# Nanobody side chains at the surface of a diphosphokinase

The target was 2-amino-4-hydroxy-6-hydroxymethyldihydropteridine diphosphokinase from Cyanobacteriota.

Target sequence: MNKIQCAIALGSNLGNSLNILEKTIQIFNQLSEVHLKSYSHWYKNIPFGPPQPNYLNGCAILETYLVPDKLLETLLKIERQWGRVHQERWGPRTLDLDLLLYGDLILKTDTLQIPHPRMIQRGFVLIPLAEISPDWVHPLSKKKIVQLLDEVDCSGVSLYQPN

Starting nanobody (VHH), numbered sequentially along the chain: QVQLQESGGGLVQPGGSLRLSCAASGSIFNILRNGWYRQAPGKQRELVAAIMSGGNIYYADSVKGRFTISRDNAKNTVYLQMNSLKPEDTAVYYCTAIPLEEIRLYWGQGTQVTVSS

Computed backbone of the complex, before any changes:
């Protein structure tokens, strides 16, 4: 089996979001099934929906032998470690992990879409992804991530500066 | 906030070389991307090269192998070395930057590059 590069979006807006995200990066480094290649700065993002805390968002590049379904299972397992607060359908999230890209694969199943169907509309995804992988070709649009960044609305997204 | 000033444009023969410089001033700490666009007469703007904060580099296919982007962080200056120039490279070249603290594309005024015999 060949190693495949994949791109993961990370987000958190409940609890100590910076600590949650940094520990998630540490988990990626500790797993035998994936190899962390790089990750972005963290960015503040103003969420749409009910009033709630701002998100911290970022992206990571992993290499893996896992097939997409097994990679998704791994991501979901990590999300569950932080628990989900069942208050509102669209409320705050302790940790969100999204599979954005898996090499140049195009896949649509009942449980998984690759490329992520909304990634090219999201400044809070494209900004951190362009930071770490500007020339990755999005397989549906045929555009590089850095080109997609110039086409998306980035309002409400800014660098997170810890005190 | 961020101000960008290009230099090094001019007239050059096919096969020649030019080096563009872009000096940045103002609130220039923590830059996500430095880049170069070009716009030829009657054409859309084209992102030619970009260098990201972590050192990752993008080149348009039309210039790959001929152009090199580099950054001198001590001088807050970005360079575009243009070798093996062709008439098709004739354009106004714009330096650009995206600060990390404000995700917004800043533009220089542009510098003309003309490749003709």

All structures and binding effects described here were computed, and none was measured.

## The CDR loops and the target helices

Round 1 tested L32F in the binder's CDR1, where leucine rested against target E131. The change was predicted to strengthen binding, and this design became the current lead. Phenylalanine kept that contact and also reached target I127 and L149, although CDR3 lost a backbone hydrogen bond to target L159 and a contact with C154. The larger ring probably covered more of the nonpolar helical surface.

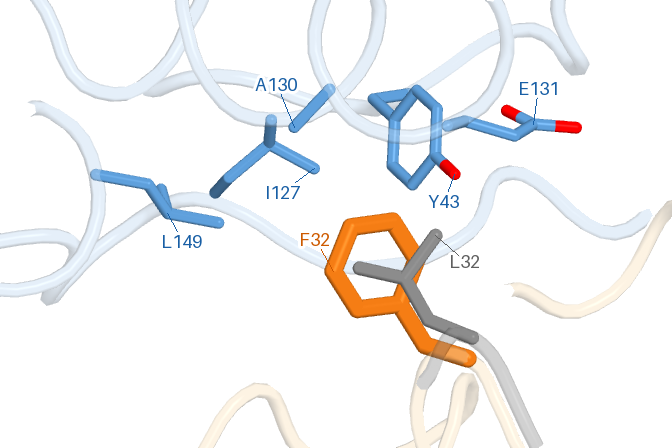
L32F beside target I127, E131 and L149, with the old side chain gray, the new one orange and target residues blue. Each close-up shows one of several predicted models, with close polar atoms joined by dashes; the text goes by what most predictions agree on, which may be fewer bonds.

Round 2 introduced N56D in CDR2. The asparagine had hydrogen-bonded to the backbone of target E131 and lain against P134. Affinity was expected to fall sharply, and the lead was kept. No reliable binding pose emerged. Aspartate resembles asparagine in shape, but it lacks the amide donor and would bring negative charge near E131, either of which could explain the loss.

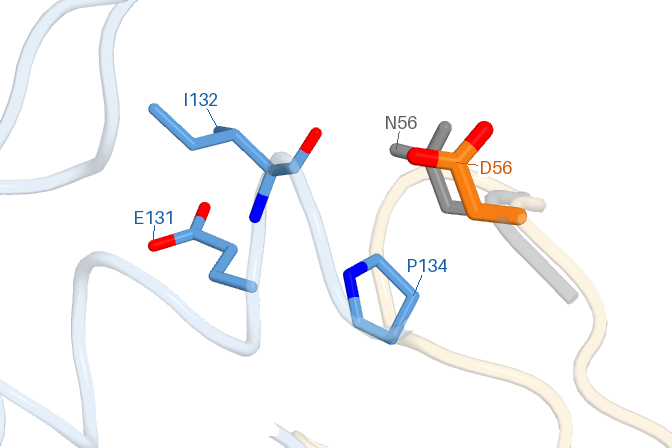
N56D with target E131, I132 and P134.

In round 3, I103W replaced a CDR3 isoleucine that contacted target I127. The variant was inferior by the score and was set aside. Its placement on the target was uncertain, so no new contacts could be assigned. The rigid indole may have been too bulky for this site.

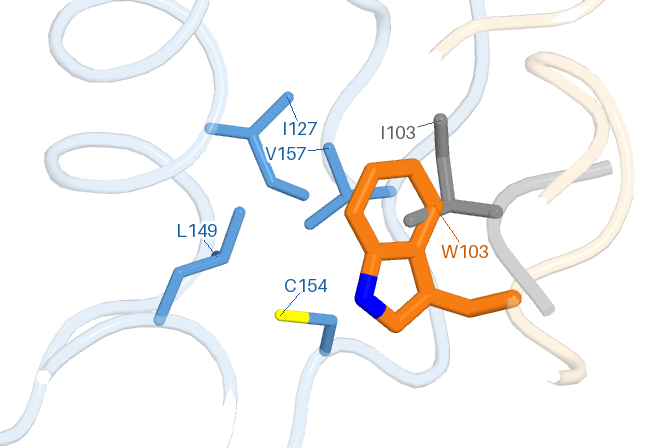
I103W near target I127, L149, C154 and V157.

Round 4 examined R33M in CDR1, where arginine formed a salt bridge with target D150 and leaned on V146. This was predicted to weaken binding, so arginine stayed. Methionine only grazed V146, and binder Y59 lost its backbone hydrogen bond to target K144. A neutral chain could imitate arginine's nonpolar stem but not its charge, making the missing salt bridge the likely cause.

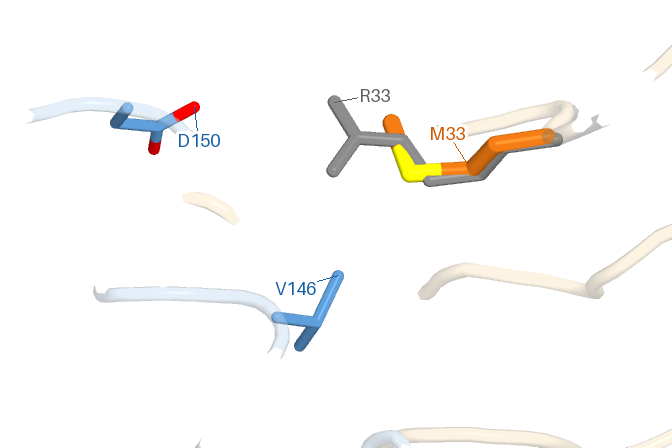
R33M with target V146 and D150.

## CDR2 along the target helices and loops

Round 5 combined S53D+N56R+Y59L. Binder S53 had brushed target H41 and E131, N56 had bonded to the E131 backbone and touched P134, and Y59 had made its backbone bond to K144. The combination was far inferior by the score and was dropped. The complex could not be modelled with confidence. An aspartate near E131 and the loss of the N56 amide were both plausible liabilities, but their effects could not be separated.

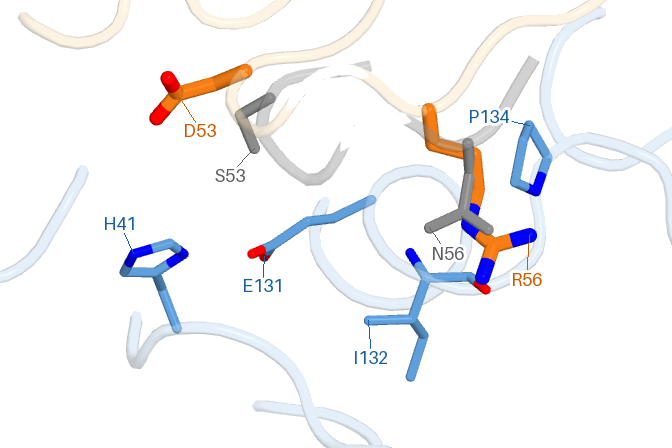
N56R and S53D near target H41, E131, I132 and P134.

Round 6 tried S53D+N56Y+Y58I. Besides the same S53 and N56 contacts, this involved binder Y58, which lay across target K144, V146 and Q147 and hydrogen-bonded to Q147. A large reduction in affinity was expected, and the lead stood. Again there was no dependable pose. Sharing S53D and the removal of N56 with the previous round suggested a common cause, although shrinking Y58 might also have mattered.

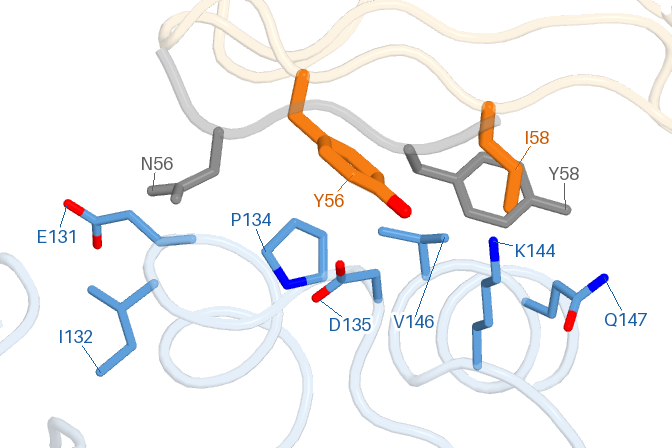
Y58I and N56Y with target E131, P134, K144, V146 and Q147.

## CDR3 and the target strands

Round 7 brought together F29S+G54N+L100V, one change in each CDR. Binder F29 and G54 had no persistent target contacts, while L100 sat against target Y43 and L159. The set was predicted to strengthen binding and was carried forward whole.

S29 remained out of steady contact, N54 touched target E131 and bonded to its backbone, and V100 restored the backbone bond with L159. Binder F32 gained target Y43 and I103 regained C154, while Y58 lost Q147 and Y59 lost K144. The new backbone bonds offered a plausible explanation, but this round alone could not apportion credit.

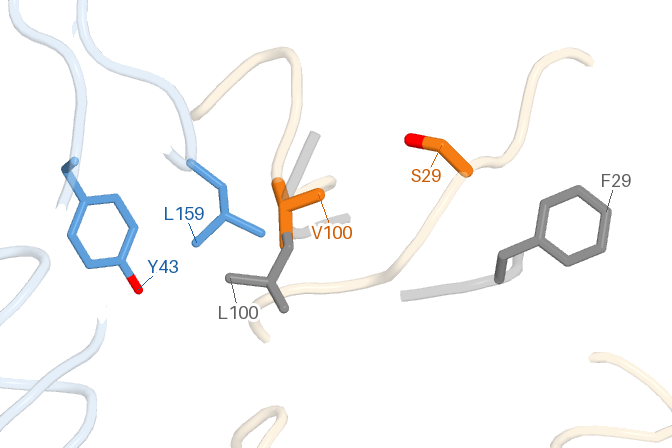
L100V and F29S, with target Y43 and L159.

Round 8 made the single reversal V100L, at the valine that touched target L159 and paired with its backbone. Leucine was inferior by the score, so valine was retained. Side-chain contact with L159 survived, but the backbone bond disappeared, as did the contact of binder F32 with target Y43. Binder E101 gained a hydrogen bond to target Q161.

This isolated valine as a useful part of the previous set. Its compact, beta-branched shape may favor strand pairing, though leucine had managed the same bond in the starting design.

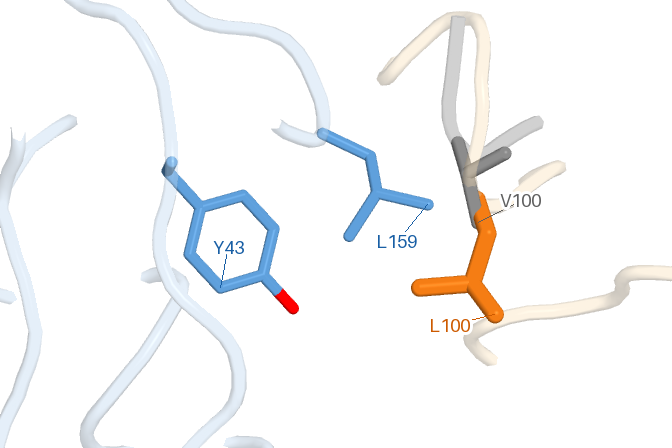
V100L beside target Y43 and L159.

Round 9 tested I98F at a CDR3 position that only skimmed target D150. The change was expected to reduce affinity greatly and was not adopted. No trustworthy pose was obtained, and the faint original contact did not explain so large an effect. The ring might have crowded the interface or altered the loop's shape.

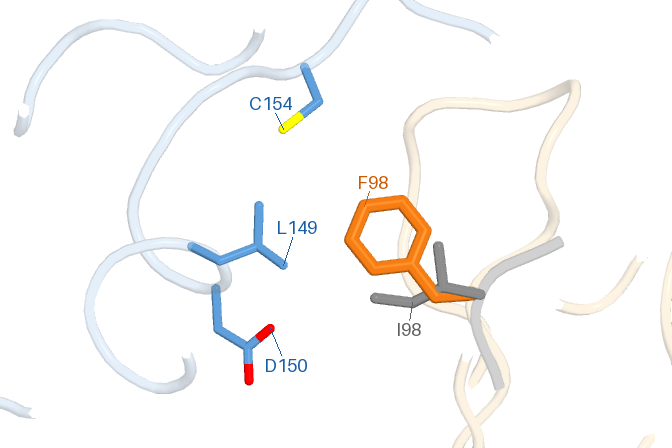
I98F overlaid on the earlier design's pose, near target L149, D150 and C154.

## CDR1 and CDR2 around target I127, E131 and V146

In round 10, Y58R replaced the binder tyrosine that now spanned target D135, K144 and V146. Binding was predicted to weaken markedly, leaving the lead unchanged. The variant had no well-defined pose. Arginine might in principle pair with D135, but it probably sacrificed the ring's flat packing surface and placed positive charge close to K144.

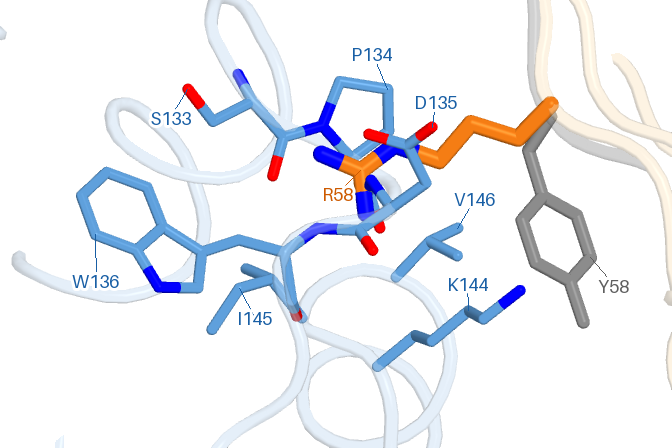
Y58R superimposed on the earlier design's pose, with target P134, D135, K144 and V146.

Round 11 turned to R33W, at the binder arginine that touched target V146 and paired with D150. Tryptophan was far inferior by the score and was discarded. Its binding geometry remained unresolved. Like methionine, it could not supply the salt bridge, and its bulk may have added a steric penalty.

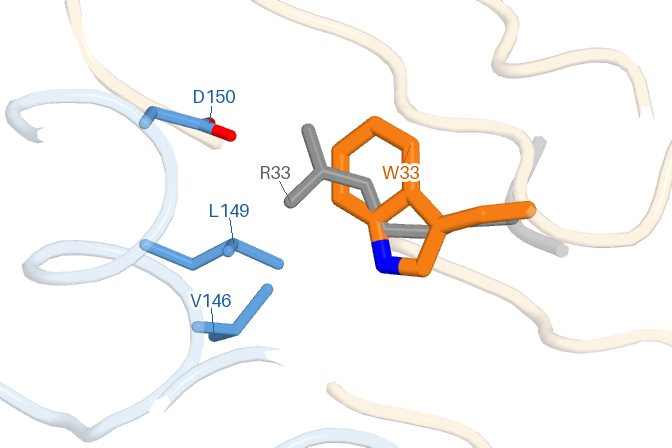
R33W placed on the earlier design's pose, beside target V146, L149 and D150.

Round 12 introduced F32Y, where the binder's ring contacted target Y43, I127, E131 and L149. The change was expected to enhance affinity, and the variant became the current lead. Tyrosine gave up the E131 contact, kept the others and hydrogen-bonded to the I127 backbone. Its hydroxyl apparently found a polar partner within an otherwise largely hydrophobic site.

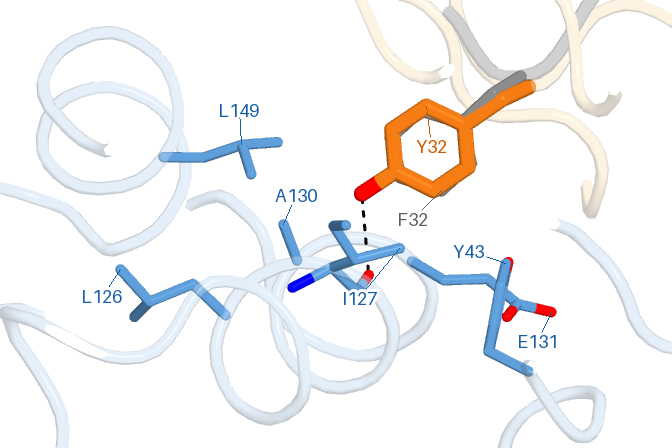
F32Y among target Y43, I127, E131 and L149.

Round 13 paired Y32F+Y58W. Binder Y32 had been bonded to the target I127 backbone and nestled against Y43, I127 and L149, while Y58 covered D135, K144 and V146. The pair was predicted to weaken binding substantially, so both tyrosines stayed.

F32 lost the hydrogen bond and the Y43 contact but regained E131. W58 kept the tyrosine's partners, reached target Q147 and hydrogen-bonded to D135. Binder R33 gained a bond to the target V146 backbone, and M52 traded A130 for V146. Undoing round 12 probably accounted for some of the loss, and tryptophan may have shifted CDR2 unfavorably. Additional contacts did not guarantee a better design.

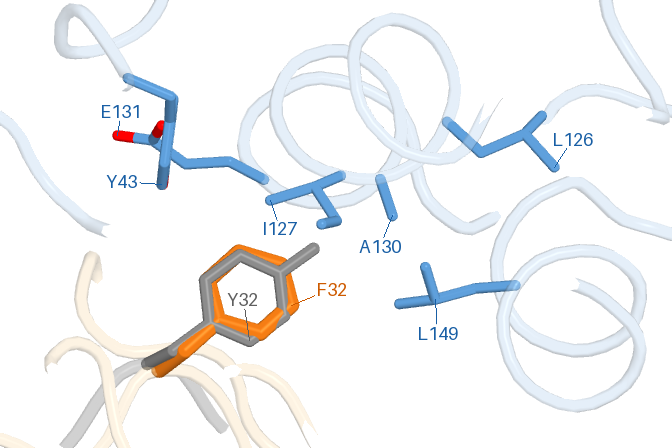
Y32F with target Y43, I127, E131 and L149.

Round 14 examined N54I in CDR2, where asparagine touched target E131 and bonded to its backbone. Affinity was expected to decrease, and the lead was retained. Isoleucine contacted E131 and I132 but had no side-chain group capable of hydrogen bonding. The polar interaction therefore seemed more valuable here than extra nonpolar contact.

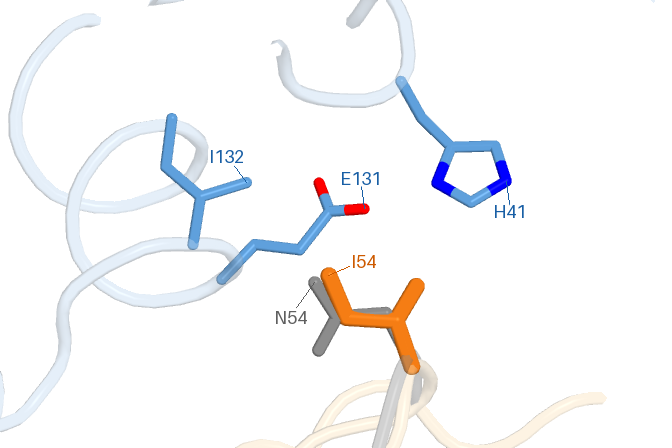
N54I near target H41, E131 and I132.

Round 15 tested Y32D, replacing the binder ring that lay against target Y43, I127 and L149 and bonded to the I127 backbone. By the score, the variant was greatly inferior, and it went no further. It yielded no credible pose. A short, charged side chain would probably leave the hydrophobic patch unfilled while facing repulsion from target E131.

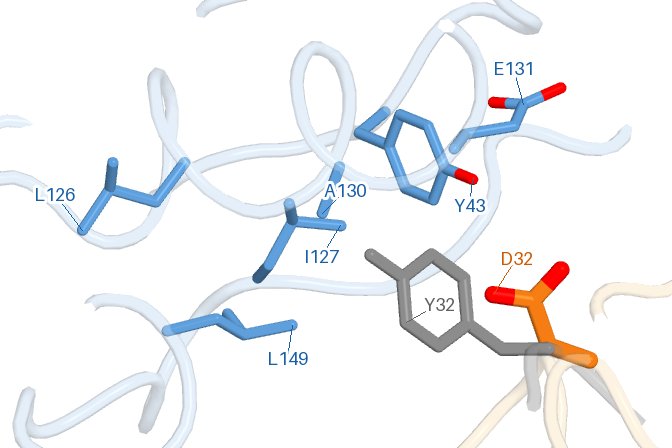
Y32D overlaid on the earlier design's pose, with target Y43, I127, E131 and L149.

In round 16, M52F replaced the CDR2 methionine resting on target A130 and P134. This was predicted to strengthen binding and gave a new lead. Phenylalanine kept both contacts and added E131, although binder R33 lost touch with target V146 and N56 with P134. A rigid ring may have fitted the surface between alanine and proline better than a flexible chain.

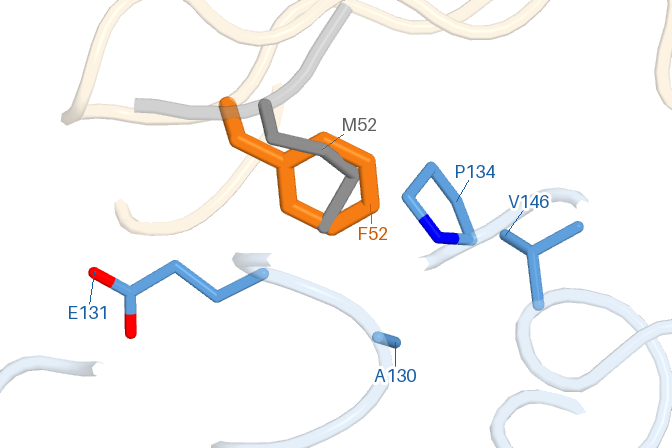
M52F beside target A130, E131, P134 and V146.

## Where the target helices meet the strands

Round 17 combined R33H+N54V+V100I. In the lead, binder R33 paired with target D150, N54 touched E131 and bonded to its backbone, and V100 did likewise with L159. The set was expected to reduce affinity severely and was rejected. No convincing pose was found. Histidine is shorter than arginine and mostly neutral, and valine lacks asparagine's amide, so both changes plausibly repeated earlier losses. The effect of V100I itself remained unknown.

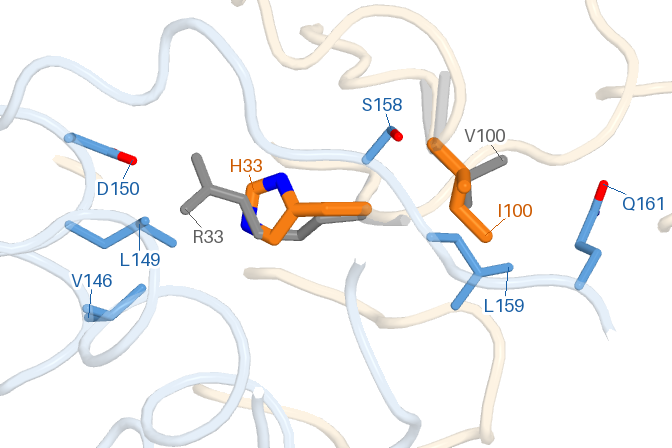
V100I and R33H superimposed on the earlier design's pose, with target V146, D150 and L159.

Round 18 tried S53I+I103M. Binder S53 had only slight contact with target H41, and I103 touched I127 and C154. The pair was superior by the score and became the current lead. I53 settled against target H41, E131 and L159. M103 kept I127, left C154 and reached Y43, V157 and S158. Both seemed to extend packing toward the strands, with methionine perhaps bending where tryptophan could not, but neither change was tested alone.

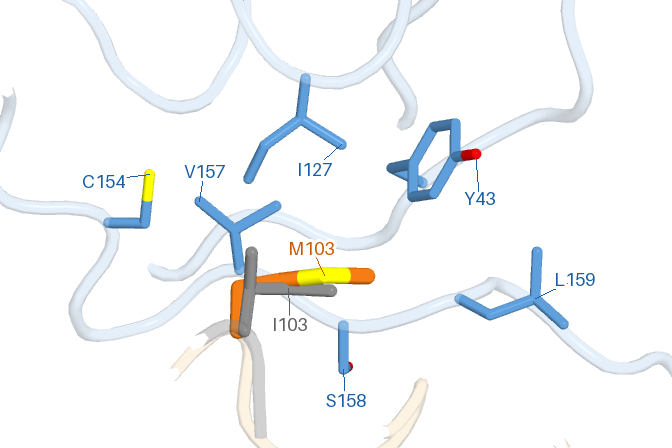
I103M with target Y43, I127, C154, V157 and S158.

## The interface as a whole

The round 18 design was the best overall, carrying F29S+L32Y+M52F+S53I+G54N+L100V+I103M relative to the start. It was predicted to bind far more strongly than the starting nanobody, with a confidently modelled interface.

Final nanobody: QVQLQESGGGLVQPGGSLRLSCAASGSISNIYRNGWYRQAPGKQRELVAAIFINGNIYYADSVKGRFTISRDNAKNTVYLQMNSLKPEDTAVYYCTAIPVEEMRLYWGQGTQVTVSS

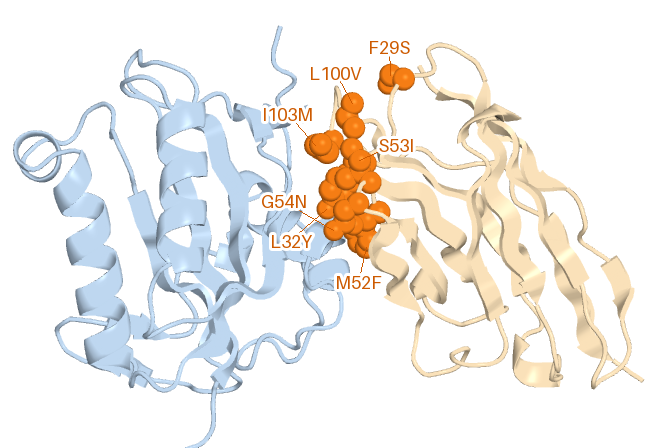
The whole final complex, with the target pale blue, the binder pale orange and side chains that differ from the start as orange spheres.

The predictions favored aromatic packing supported by well-placed polar bonds. Binder position 32 preferred tyrosine, covering target Y43, I127 and L149 while bonding to the I127 backbone. Position 52 preferred phenylalanine against target A130, E131 and P134, and tyrosine remained the choice at 58, across P134, D135, K144 and V146. Along the target strands, valine suited binder position 100 beside L159, while isoleucine at 53 and methionine at 103 were favored as a pair.

The favored polar groups were binder R33, paired with target D150, and the asparagines at 54 and 56, both bonded to the target E131 backbone. The unchanged framework also took part in the model: binder Y37 hydrogen-bonded to target D150, L47 touched V146, and D61 formed a salt bridge with K144.

The predictions argued against aspartate at binder positions 32 and 56, and less directly at 53, all near target E131. They also disfavored giving up R33 or the N54 amide, arginine at 58, leucine at 100, phenylalanine at 98 and tryptophan at 103. Larger side chains appeared useful where they covered available surface while leaving the key polar pairings intact.